Side-chain edits in a minibinder for a Kocuria EIIA protein

The target is the ascorbate-specific PTS system EIIA component from Kocuria.

Target sequence: MAQLHELVTPESIRLDARAHDWRSAIRAAGKLLAKSGAGSPAFTKAMIKNVEEHGPYIVIAPGFAFAHAQAPDLVSRTAMSWARLKKPVKFGNADNDPVTLVAALASADSTQHIRAMRQLMSVVENQETRQQLETASNVDEFLAVLKRLNEW

Starting binder sequence: MTDEEKTKALQKNFAEAVKNGEEVDKDEVGRAMGELASKSPHYGSKFLSFFFKLLMKYGGDKKKYKQVMELMDKFFDSFAEAMAQQ

Every structure and outcome here is computed rather than measured.

(1) If A37K were made in the starting binder, our first baseline, predicted binding would suffer. A37, on binder helix 2, only grazes target Q70. Lysine finds no lasting partner, and the binder settles into a different pose, a shift the local contacts don't explain.

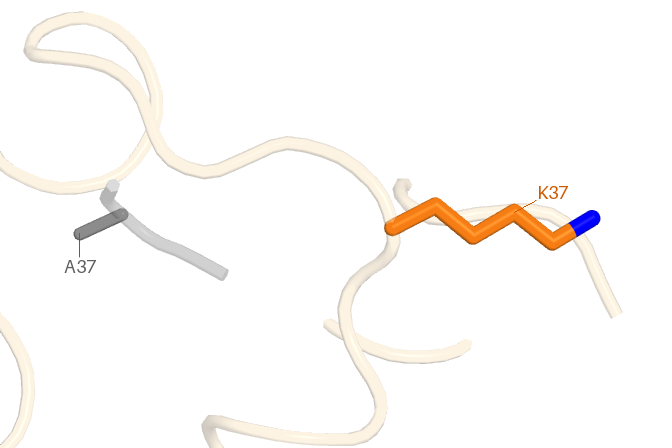
A37K, with the old binder laid onto the new pose and no target residue near enough to draw; close-ups show old side chains gray, new ones orange and target residues blue. These views use one predicted model apiece and draw its polar contacts as dashes; the text follows the consensus of the predictions, so the two can differ.

(2) The P41Q mutant, built from the same baseline, is predicted to be a far weaker binder. P41, on helix 3, rests against target loop residues H68 and Q70, and with glutamine no reliable docking arrangement emerges. A long, flexible side chain may fit poorly where the compact proline ring sits.

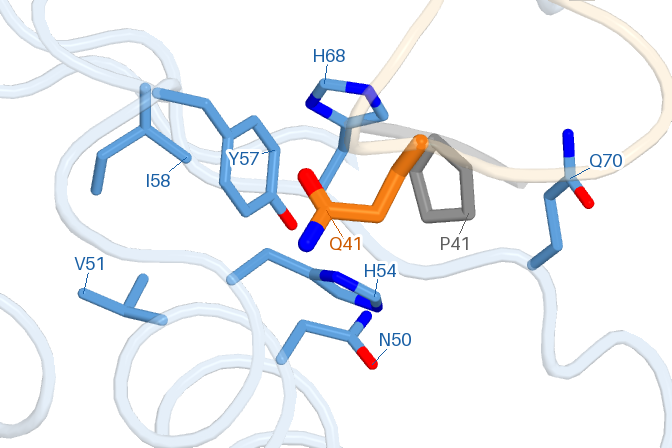
P41Q laid onto the earlier pose, near target H54, Y57, H68 and Q70.

(3) The H42Y mutant is predicted to engage the target more strongly than the baseline does. Both rings lie against target H54 and Y57 from helix 3, and binder L48 now also reaches target F66. The less polar tyrosine may be a better match for this aromatic patch. H42Y is carried forward.

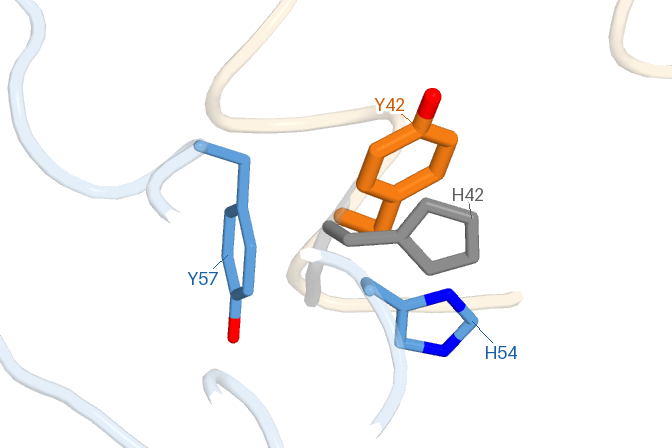
H42Y beside target H54 and Y57.

(4) If S45W were added, modelled binding would be essentially unchanged. On helix 3, serine touches only target Y57, whereas tryptophan also reaches I60, F66, H68 and M117 and hydrogen-bonds to H113. However, binder P41 loses target H68, and binder L48 loses target I60 and F66. The bulky ring may cost its neighbors as much as it gains, and the baseline keeps serine.

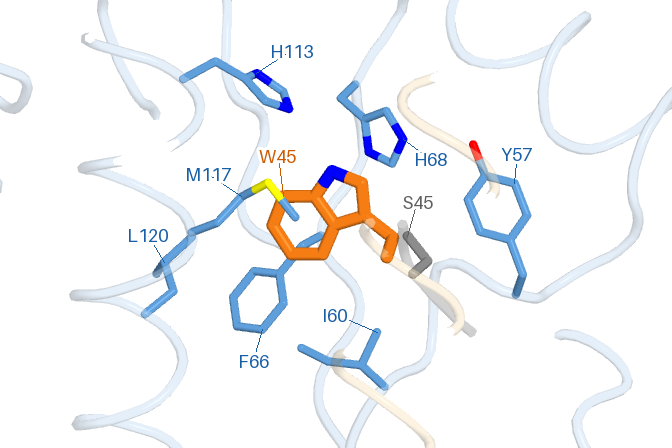
S45W among target Y57, I60, F66, H68, H113 and M117.

(5) Built from the baseline, A37N/S45Q is predicted to be a much weaker binder. The original residues make modest contact with target Q70 and Y57, respectively, while the mutant has no dependable pose. Glutamine may be too polar for the hydrophobic surface near binder position 45, but either edit could be responsible.

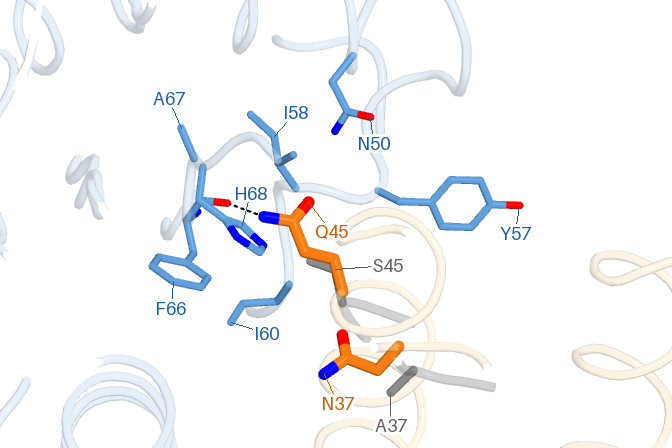
A37N/S45Q, with target residues including Y57, I60, F66 and H68.

(6) The Y42L mutant is expected to hold the target about as strongly as the baseline does. Leucine covers target H54 and Y57 just as tyrosine does, which suggests that this position needs hydrophobic packing more than a ring or hydroxyl. Tyrosine stays.

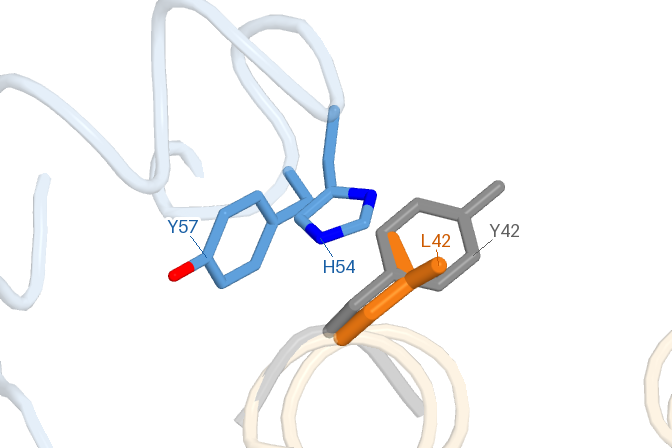
Y42L beside target H54 and Y57.

(7) If S45Y/S49A were made, predicted binding would improve. Y45 extends beyond target Y57 to I60, F66, H68 and M117, and hydrogen-bonds to H113. A turn along helix 3, A49 keeps serine's contact with target I60, a natural partner for a methyl group. Binder M72 gains target M121, while binder L48 gives up target F66 but retains I60. Tyrosine may fill the space with less disruption than tryptophan, though alanine could share the credit. Both edits join the baseline.

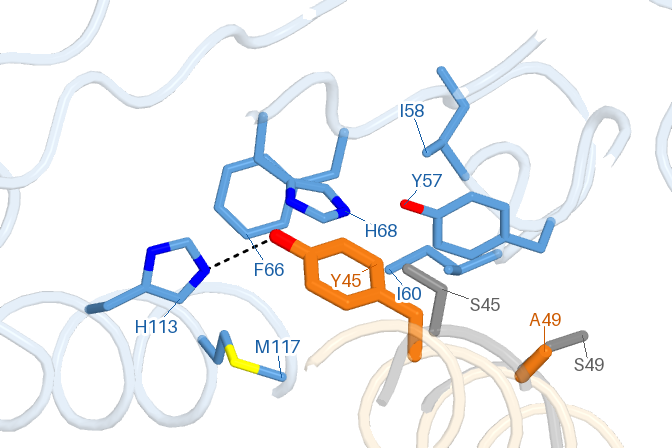
S45Y/S49A among target Y57, I60, F66, H68, H113 and M117.

(8) Y42W/A49T/F52Q, built from this new baseline, is a far weaker binder by prediction. W42 still meets target H54 and Y57, but T49 only brushes target I60. Further along helix 3, F52 lies against target A61, P62, V124, E125 and R130, of which glutamine keeps just A61 and V124. Lost hydrophobic packing is a plausible cause, although no edit is isolated.

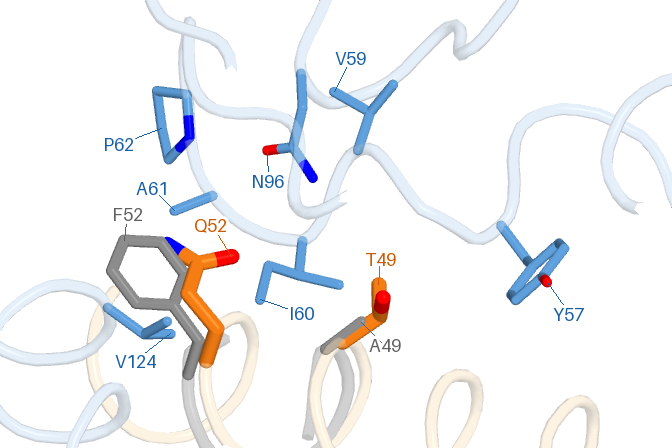
F52Q and A49T, with target residues including I60, A61, P62 and V124.

(9) The M83Q mutant is computed to engage the target less strongly than the baseline does. M83, on helix 4, sits against target S110 and I114. Glutamine retains both and adds a hydrogen bond to S110. That bond may not repay the cost of stripping water from an amide beside an isoleucine.

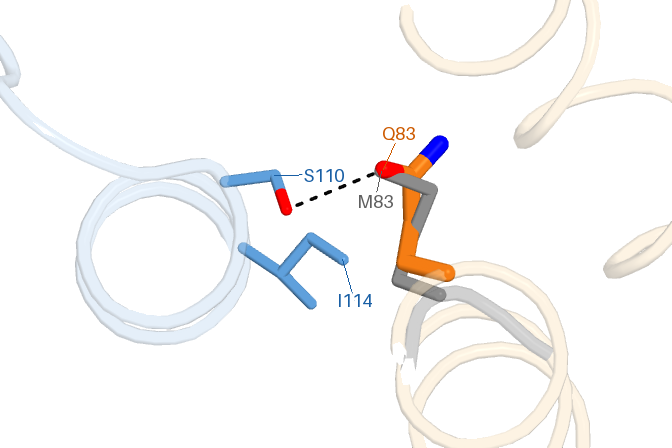
M83Q beside target S110 and I114.

(10) If A49L/F76E were made, predicted binding would be badly compromised. In the baseline, A49 touches target I60, and F76 on helix 4 covers target M117, R118 and M121. The mutant cannot be placed with confidence. Burying a charge against methionines is probably costly, even near an arginine, and leucine might also crowd position 49.

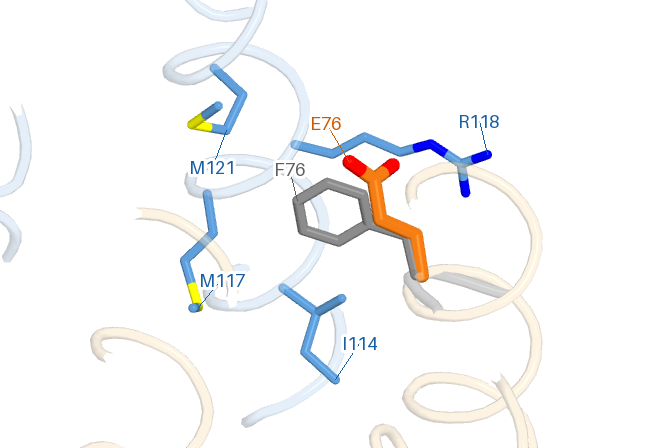
F76E laid onto the earlier pose, with target I114, M117, R118 and M121.

(11) The F52I/M72A/F79Y mutant, built from the baseline, is predicted to be the stronger binder by a wide margin. I52 trades target P62 and R130 for the hydrophobic I60 and M121, keeping A61, V124 and E125. On helix 4, A72 still touches target M121, and Y79 still covers target I114 and M117. Binder Y45 gains target I58 and a hydrogen bond to the F66 backbone, while binder L55 reaches target M121. The helices may seat more snugly, but the credit belongs to the set, and all three edits are carried forward.

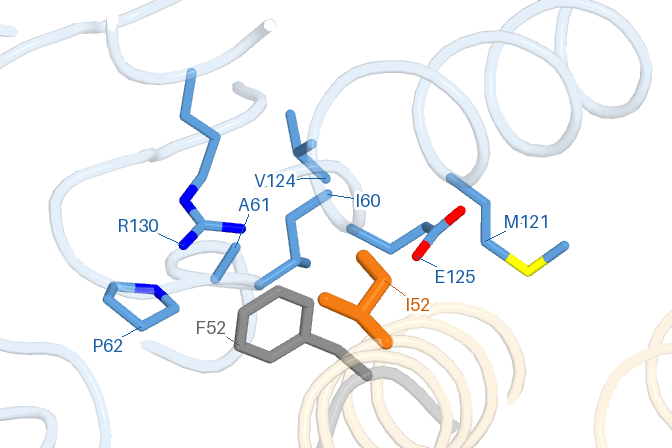
F52I among target I60, A61, P62, M121, V124, E125 and R130.

(12) Y45F/D77K is expected to bind about as strongly as the updated baseline. Phenylalanine preserves the ring's packing but loses the hydrogen bonds to target H113 and F66. On helix 4, K77 gives up the salt bridge to target R118, though binder D73 still supplies one. The lost polar contacts appear dispensable, unless the edits offset each other. Neither is kept.

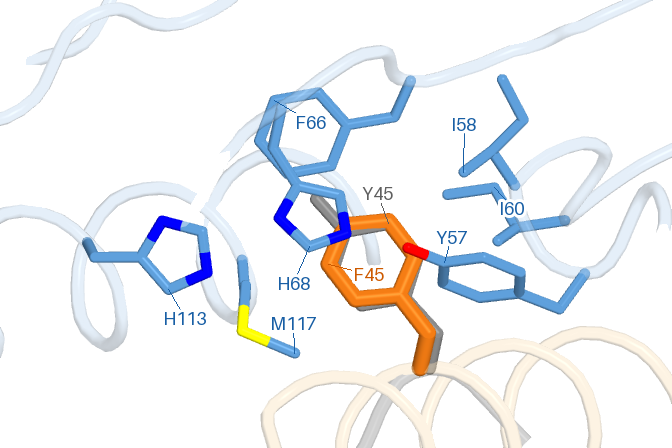
Y45F among target Y57, I58, I60, F66, H68, H113 and M117.

(13) If I52V/F76I/A80L were made, modelled binding would fall sharply. The shorter V52 loses target I60, and I76 leaves target M117 and M121 for I114. L80, on helix 4, adds target T111 to alanine's contact with I114. Binder Y45 and L48 also lose target I60, suggesting that the combined edits loosen the hydrophobic center of the interface.

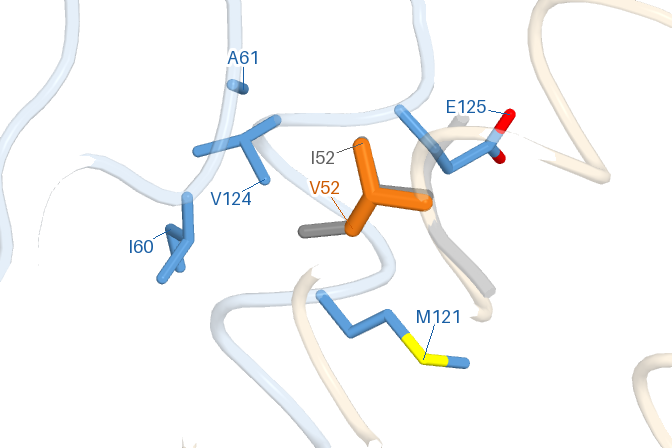
I52V among target I60, A61, M121, V124 and E125.

(14) Built from the baseline, F51W/A72E/D73P is predicted to be the weaker binder. W51, on helix 3, makes fuller contact with target M121, and E72 takes over the salt bridge to target R118 that P73 cannot form. Yet binder Y65 and M69 lose their packing against target E125 and M121, respectively. Proline lacks a backbone NH and may distort helix 4, though its effect is not isolated.

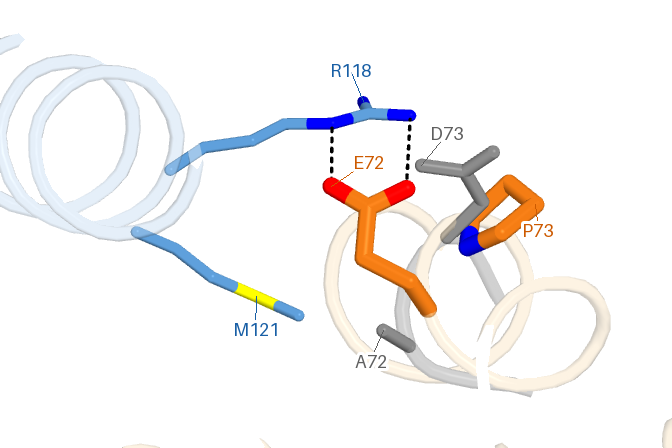
A72E and D73P beside target R118 and M121.

(15) The I52L mutant is computed to engage the target about as well as the baseline does. Leucine keeps target I60, M121, V124 and E125 but misses A61. Binder M56 gains target V124, while binder Y45 loses target I60 and its bond to the F66 backbone. Either isomer seems to fill the site, and isoleucine stays.

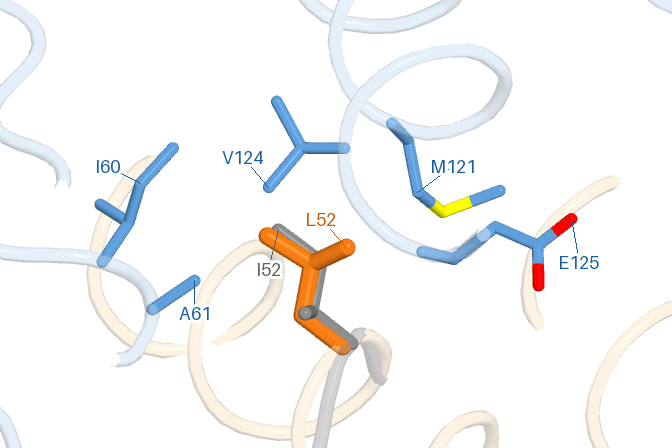
I52L among target I60, A61, M121, V124 and E125.

(16) If I52R were made, predicted binding would weaken. Arginine hydrogen-bonds to the backbone of target V124 but abandons I60, M121 and E125, forming no salt bridge with that glutamate. Binder L55 also loses target M121, and binder Y45 its bond to target H113. A charged side chain seems a poor substitute for nonpolar bulk here.

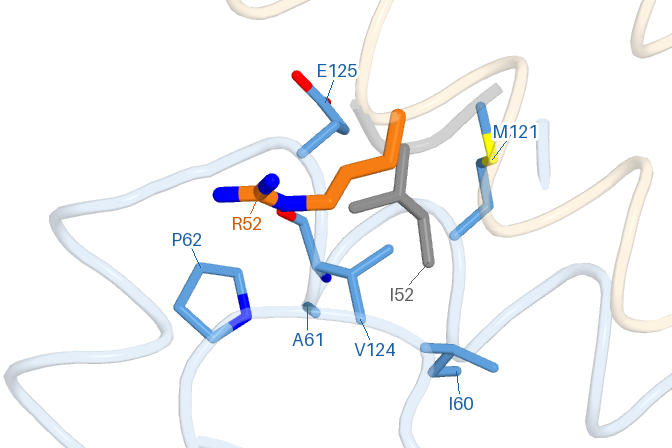
I52R among target I60, A61, P62, M121, V124 and E125.

(17) P41D/M69K, built from the baseline, is predicted to be neither stronger nor weaker. D41 keeps target H68 and Q70 and adds a hydrogen bond to H68, so a short side chain may fit where glutamine does not. On helix 4, K69 touches target M121 as methionine does. Binder Y45 loses target I60 and its bond to F66, perhaps cancelling any gain. The baseline stands.

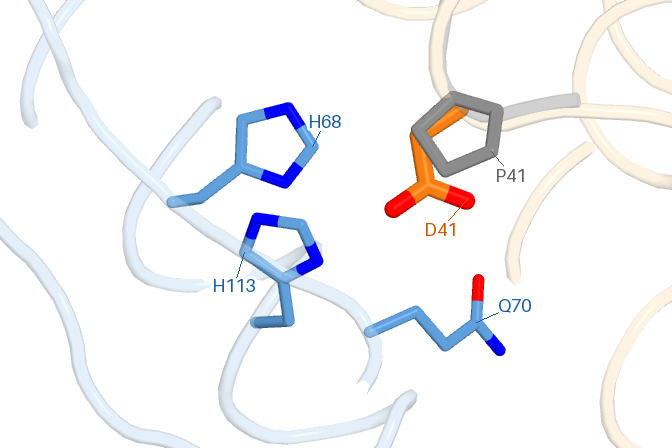
P41D beside target H68, Q70 and H113.

(18) The Y65H mutant is expected to bind about as strongly as the baseline does. On helix 4, histidine preserves tyrosine's hydrogen bond to target E125 but not its packing there, which suggests that this packing adds little. The edit is not kept.

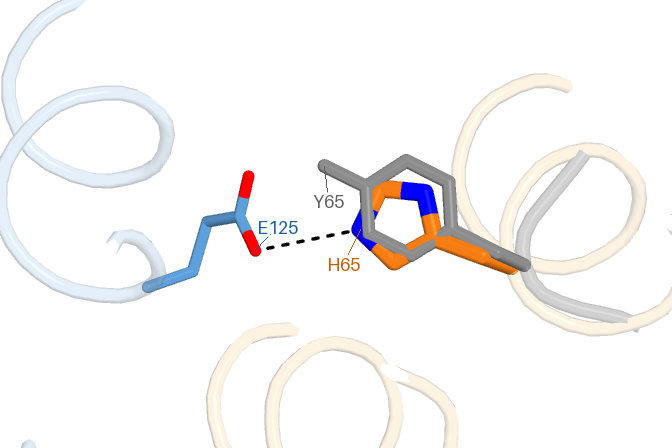
Y65H beside target E125.

The best design overall is mutant 11, which carries H42Y/S45Y/S49A/F52I/M72A/F79Y. Its modelled interface is confident, and it is predicted to bind far better than the start.

Final sequence: MTDEEKTKALQKNFAEAVKNGEEVDKDEVGRAMGELASKSPYYGYKFLAFFIKLLMKYGGDKKKYKQVMELADKFFDSYAEAMAQQ

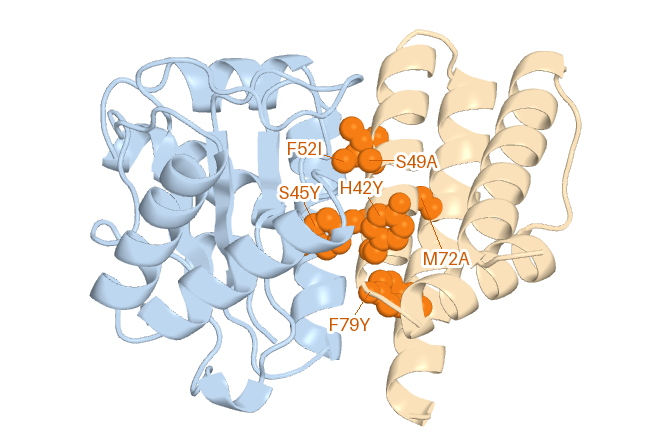
The whole final complex, with the target pale blue, the binder pale orange and side chains that differ from the start as orange spheres.

The predictions favor a binder whose helices 3 and 4 cover the target's hydrophobic surface around I60, F66, I114, M117 and M121. On helix 3, that means a compact residue at 41, tyrosine or leucine at 42, tyrosine or phenylalanine at 45 paired with alanine at 49, and isoleucine or leucine at 52, with L48 packed alongside. On helix 4, they favor keeping F76 and M83, together with the A72 and Y79 that accompany I52. Binder D73 and D77 pair with target R118, though the bridge from D77 appears optional.

The predictions disfavor lysine at binder position 37, glutamine at 41 or 83, and arginine at 52. Combined edits also caution, less directly, against glutamine at 45 or 52, charge at 76, shrinking 52 and 76 together, and proline within helix 4. Above all, they favor well-fitted nonpolar packing over trading it for another hydrogen bond.